Edits to a minibinder against an actinomycete immunity protein 35 domain-containing protein

The target was an immunity protein 35 domain-containing protein from Actinomycetes.

Target sequence: MEASYYRAQSEDGDFIDDPSEDALFMLFSDLNDAHNTFVVIRPYTDDPPWYASVTVRDGGYEVVRRDTARREHEVATETSIHRIANDLTIWLAARDRDG

Starting binder sequence: NSLKEEFKELYEKAKELASEVGDKGKKVVKYVSMLTPFLNEDDPEDLEVGIRHAKKIIKKLEEALKQ

Backbone model:
């Protein structure tokens, strides 16, 4: 059985545990401003030390990333789900190393 | 702060609705876990994100109860 570290879950209920970049891209490709407006990525803890959120906003996407242990907090506006998926994959990989 | 109280109220409402949905809407029952990152937030911008997400989740849960 795989030990899952985090889940990406969309507003419409689809989710992927420990997603690959391609899986994030597919999840973000289903975002729309009507019925599926956000994805939250967080570890499997009750008090997550980090999370990311991608929200459809004003013709693009608002990307929030927060990591309390590293004192990181960034809010950015992006227009490319490919770039978002790539950047978040790299960011999430760095969460794996914090132990 | 009033945003933190507003989020907590929405979070508790979502939990109540999820309990009422039970197994009827299996996808929607997992929605409440999407809100846990915001429970200990103090940043107003992040709390506003959490509030928006919670309101949408509540709407989905309410729709699930009508099945």

All structures and effects on binding were computed, not measured.

1. The starting binder, as the initial parent, received serine in place of Tyr31, asparagine in place of Thr36 and leucine in place of His53. Tyr31 had hydrogen-bonded to the target backbone at Glu11 and Asp12, Thr36 had grazed target Pro48, and His53 had rested on target Phe38. Predicted binding was weaker. Leu53 kept its contact, but Ser31 hardly reached the target, a plausible cause of the loss.

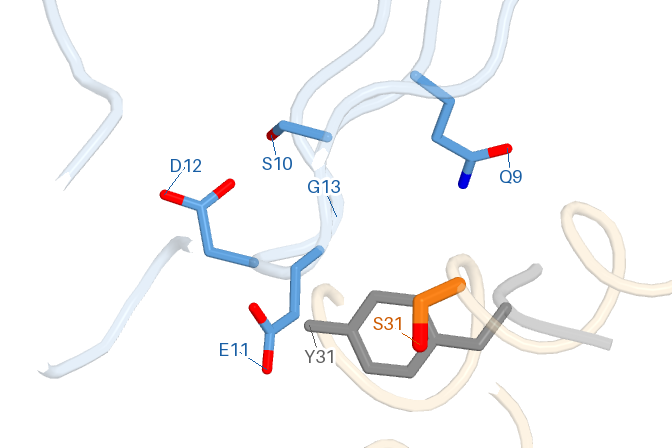
Serine in place of Tyr31 near target Glu11 and Asp12, with the old side chain gray, the new one orange and target residues blue. Dashes in these pictures mark polar contacts in a single prediction; the text counts only contacts that most of the models share.

2. This mutant had isoleucine in place of both Thr36, at the interface's edge, and Pro37, which had nestled against target Arg42, Pro48 and Tyr51. Predicted affinity was far lower. No reliable complex emerged; the branched side chains may have fitted poorly.

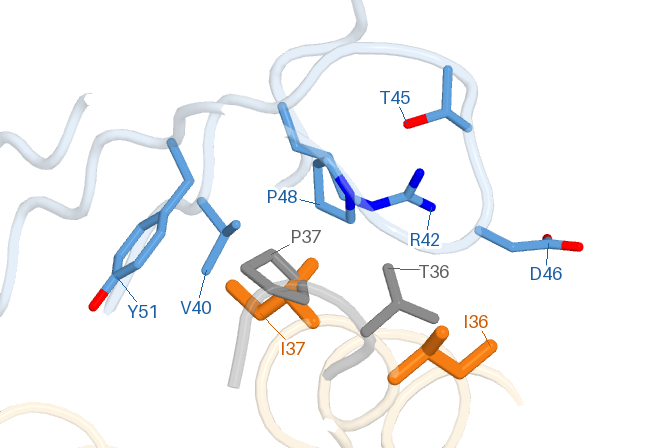
Isoleucine in place of Thr36 and Pro37, near target Arg42, Pro48 and Tyr51.

3. Tyrosine in place of Met34 accompanied phenylalanine in place of Pro37. Met34 had covered target Gln9, Ser10, Phe38 and Val40, next to the proline's site. The mutant was predicted to bind much more weakly. Its placement was uncertain, perhaps because two aromatic rings crowded the interface.

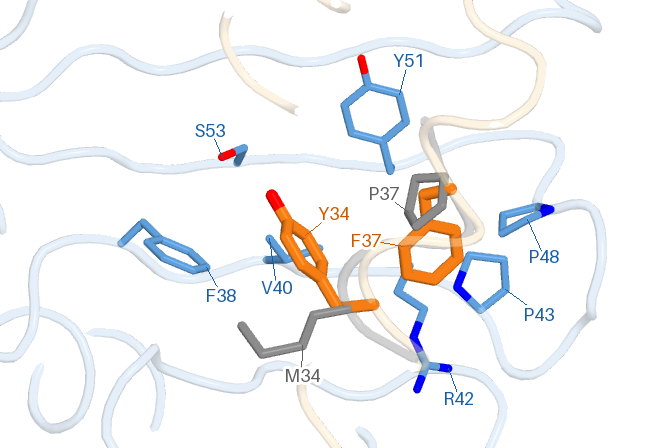
Tyrosine in place of Met34 and phenylalanine in place of Pro37, overlaid on the parent's pose near target Val40 and Tyr51.

4. The edits were serine in place of Tyr31, tyrosine in place of Pro37 and tryptophan in place of His53, whose target partners had included Glu11, Tyr51 and Phe38, respectively. Predicted binding was far weaker. New contacts could not be assigned, but the repeated losses suggested that position 37 had little spare room.

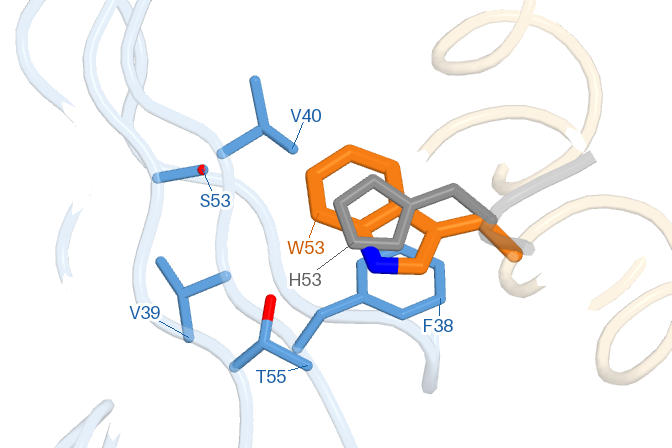
Tryptophan in place of His53, near target Phe38, Ser53 and Thr55.

5. Glutamate in place of Tyr31 was paired with tyrosine in place of Glu45. Tyr31 had lain along target Glu11 to Gly13, while Glu45 had only brushed target Val75. Predicted affinity was lower. The pose was unresolved, though Glu31 may have been repelled by the target's acidic Glu11 and Asp12.

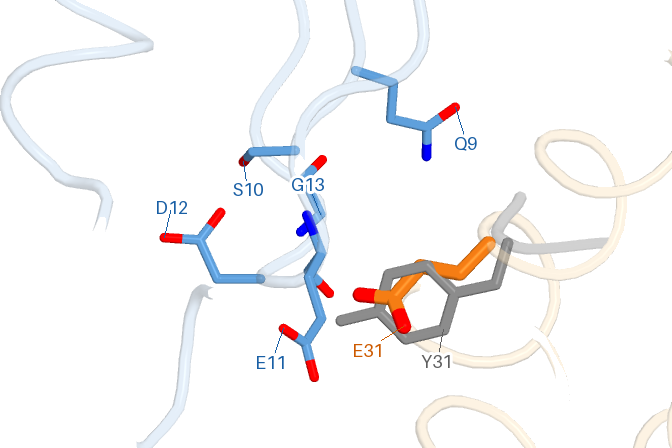
Glutamate in place of Tyr31, near target Glu11 and Asp12.

6. This mutant carried lysine in place of Glu5, proline in place of Met34 and isoleucine in place of His53. Glu5 had lacked a stable partner; the other two had shared target Phe38. Predicted binding was essentially unchanged, and the parent was retained. Pro34 still met target Gln9, Phe38 and Val40, and Ile53 met target Phe38, so the preserved nonpolar packing probably sufficed.

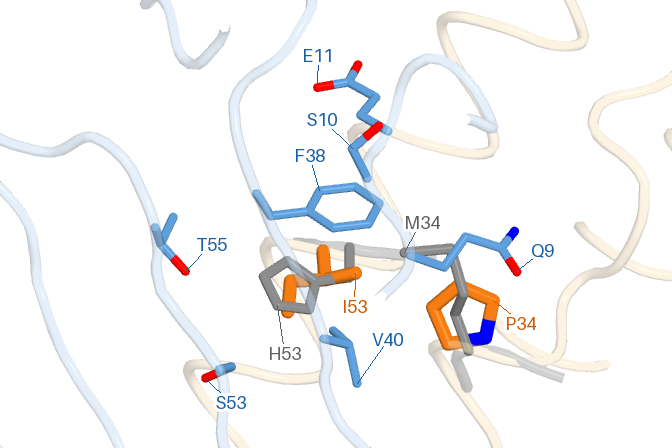
Proline in place of Met34 and isoleucine in place of His53, near target Phe38 and Val40.

7. Alanine in place of Asp43 came with leucine in place of Lys56. Asp43 had skimmed target Arg66 and His73, whereas Lys56 had contacted target Glu11 and Phe38 and hydrogen-bonded to Thr37. The mutant was predicted to bind far more weakly. No dependable pose was found; leucine's lack of a charged, hydrogen-bonding tip was one possible explanation.

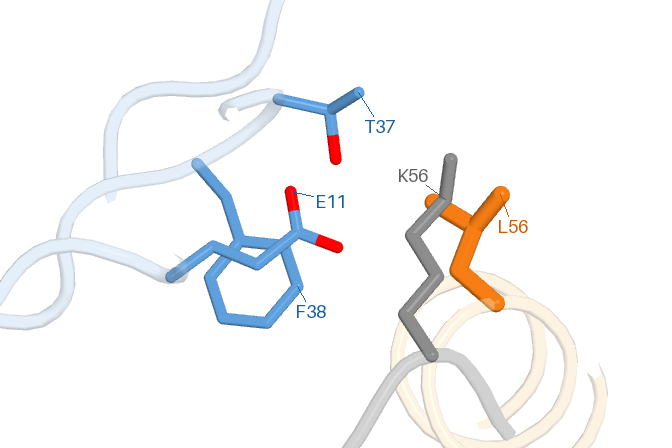
Leucine in place of Lys56, near target Glu11, Thr37 and Phe38.

8. The binder received glutamine in place of Tyr31, aspartate in place of its own Phe38 and phenylalanine in place of Glu41. On the target, these had respectively engaged the Glu11 loop, leaned on Tyr51 and formed a salt bridge with Arg66. Predicted affinity was much lower. The complex was poorly defined, plausibly because aromatic packing and a charge pair were removed together.

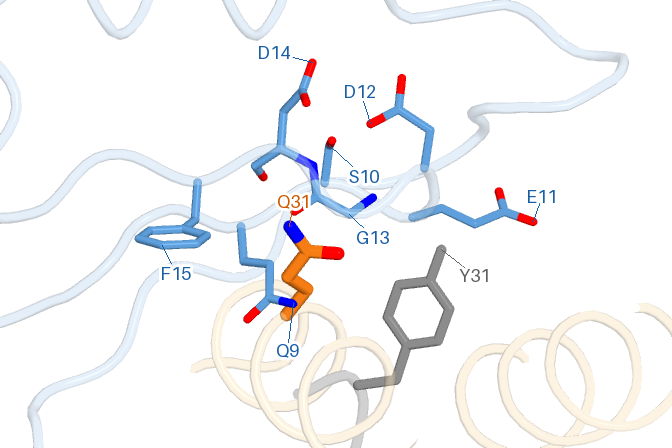
Glutamine in place of Tyr31, overlaid on the parent's pose near target Glu11 and Asp12.

9. Arginine in place of Tyr31 was combined with lysine in place of Asn40. The old residues had hydrogen-bonded to the target's Glu11 loop and Asp47, respectively. Predicted binding was weaker. No contacts could be trusted, but positive charge near these acidic residues was apparently not enough to replace the original fit.

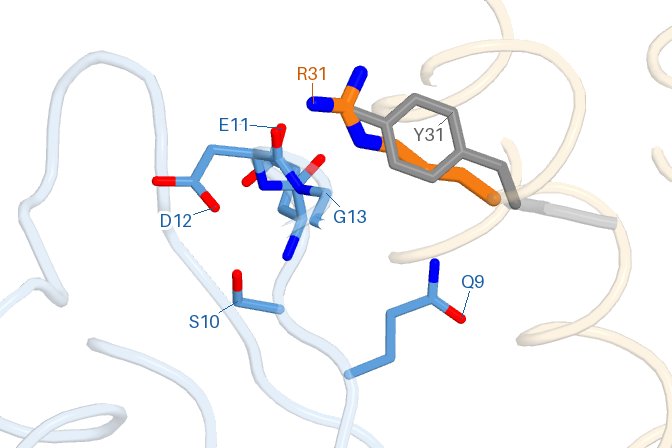
Arginine in place of Tyr31, near target Glu11 and Asp12.

10. Tyrosine in place of Ser33 accompanied methionine in place of Pro37. Both old residues had engaged target Arg42, serine through hydrogen bonds and proline through packing. Predicted binding was much weaker. The binder found no convincing position, again consistent with limited room at Pro37, although that residue had never been edited alone.

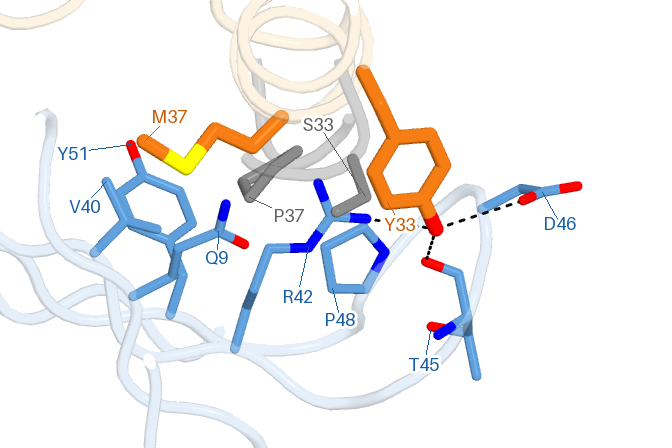
Tyrosine in place of Ser33 and methionine in place of Pro37, near target Arg42 and Tyr51.

11. Histidine was put in place of both Asp43, which had grazed target His73, and Lys60, which had met target Glu11 and the His35 backbone. Predicted affinity stayed about the same, and the parent was kept. His43 rested against target His73 and His60 hydrogen-bonded to target Glu11, perhaps offsetting the lost backbone bond.

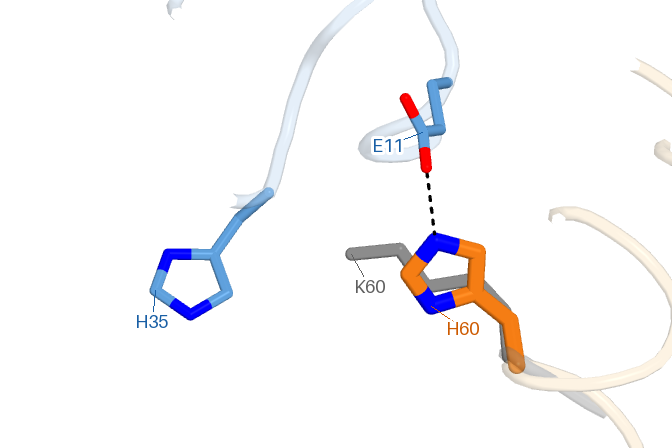
Histidine in place of Lys60, near target Glu11 and His35.

12. Tyrosine in place of Glu45 was paired with arginine in place of Lys56. Glu45 had scarcely reached target Val75, while Lys56 had lain against target Glu11, Thr37 and Phe38. The mutant was predicted to bind far more tightly and became the parent. Tyr45 covered target Val75 and hydrogen-bonded to Glu62. Arg56 formed a salt bridge with target Glu11 and a hydrogen bond to the Ala34 backbone, its broad guanidinium group probably helping it span both. Either edit could have driven the gain.

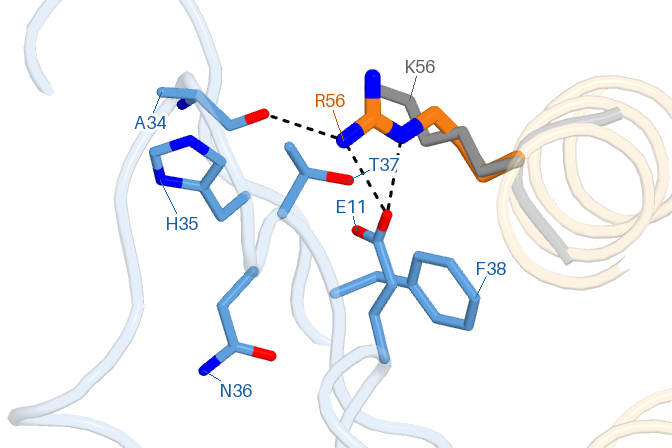
Arginine in place of Lys56, near target Glu11, Ala34 and Phe38.

13. The edits were serine in place of Lys30, leucine in place of Tyr31 and isoleucine in place of His53. On the target, Lys30 had touched Phe15 near the like-charged Arg7, Tyr31 had engaged Glu11, and His53 had met Phe38, Ser53 and Thr55. Predicted affinity was higher, and all three were carried forward. Ser30 hydrogen-bonded to target Gln9, Leu31 lay against target Gln9 and Glu11, and Ile53 against target Phe38 and Val40. Relieving charge repulsion while keeping nonpolar packing may have helped.

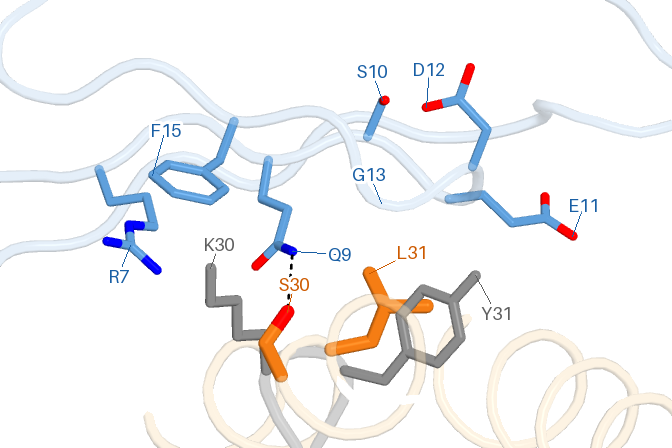
Serine in place of Lys30 and leucine in place of Tyr31, near target Arg7, Gln9 and Glu11.

14. Glutamine in place of Ser30 came with tyrosine in place of binder Phe38. The serine had hydrogen-bonded to target Gln9, and the phenylalanine had leaned on target Tyr51. The mutant was predicted to bind more weakly. Tyr38 kept the aromatic contact, but Gln30 only brushed its neighbors, so the lost bond to target Gln9 may have contributed.

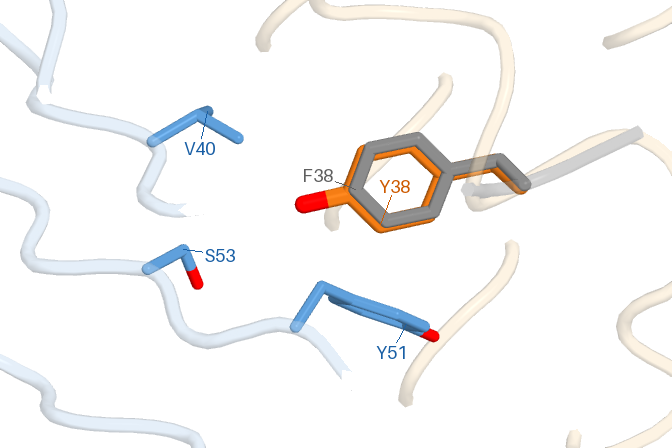
Tyrosine in place of binder Phe38, near target Val40, Tyr51 and Ser53.

15. This mutant had leucine in place of Asp46 and asparagine in place of Lys60. Binder Asp46 had paired with target Arg66 and hydrogen-bonded to Tyr51 and His73; Lys60 had paired with target Glu11 and bonded to the His35 backbone. Predicted binding was stronger, making this the parent. Leu46 packed against target Arg66 and His73, and Asn60 hydrogen-bonded to target Glu11. Binder Glu41 gained a hydrogen bond to target Tyr51 and also paired with Arg66, possibly making the aspartate dispensable.

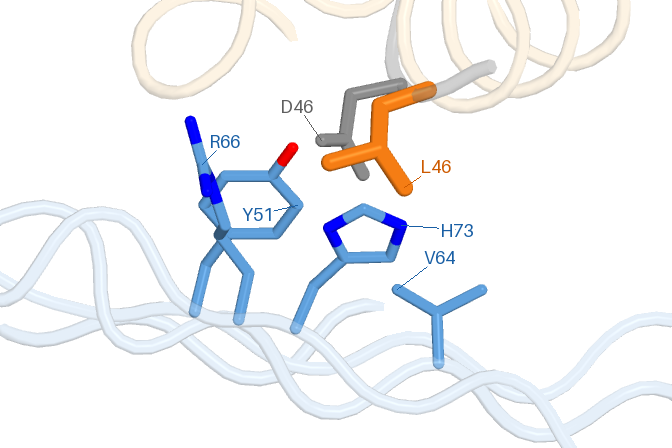
Leucine in place of binder Asp46, near target Tyr51, Arg66 and His73.

16. The binder received phenylalanine in place of Leu46, lysine in place of Arg56 and serine in place of Asn60. Leu46 had touched target Arg66 and His73, and the others had both bonded to target Glu11. Predicted affinity was lower. Phe46 traded target His73 for Val64 and Val75, Lys56 lacked arginine's salt bridge and backbone bond, and Ser60 made only glancing contact. A looser hold on target Glu11 was a likely contributor.

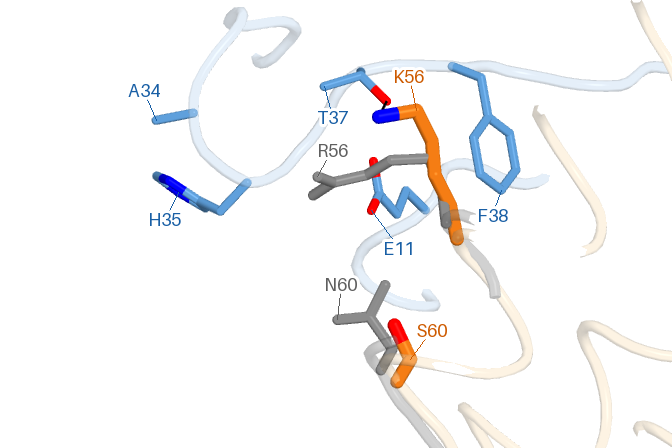
Lysine in place of Arg56 and serine in place of Asn60, near target Glu11, Ala34 and Thr37.

The best design was mutant 15, which combined the edits of mutants 12, 13 and 15 and was predicted to bind far more tightly than the starting binder.

Final binder sequence: NSLKEEFKELYEKAKELASEVGDKGKKVVSLVSMLTPFLNEDDPYLLEVGIRIAKRIIKNLEEALKQ

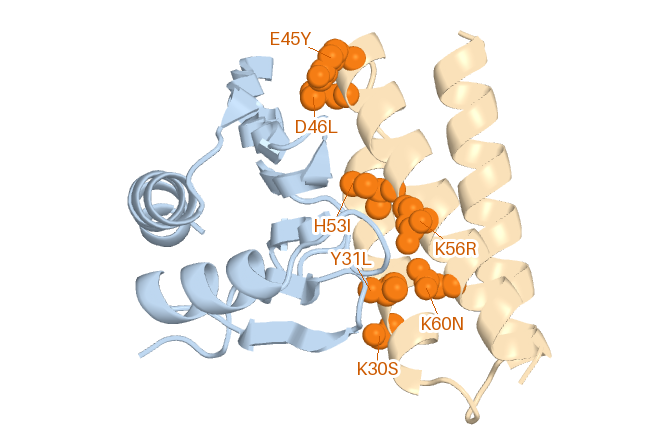
The final complex, with the target pale blue, the binder pale orange and side chains differing from the start as orange spheres.

The predictions favored a binder that packed across the target's strands and bonded to the polar residues around them, although grouped edits left each position's share uncertain. Around target Glu11, they favored arginine at binder position 56 and a hydrogen-bond donor longer than serine, such as asparagine, at 60. Target Phe38 and Val40 suited nonpolar partners such as Met34, Ile53 and Ile57, while target Gln9 suited small, polar Ser30 beside nonpolar Leu31. Tyr45 supplied a ring and hydroxyl for target Val75 and Glu62, and Leu46 a nonpolar surface for target Arg66 and His73. Around target Arg42, Tyr51 and Arg66, the predictions favored keeping the binder's small Ser33, compact Pro37, aromatic Phe38 and acidic Glu41. They disfavored combinations that put a larger residue at binder position 37, serine, glutamine or a charged residue at 31, or leucine at 56.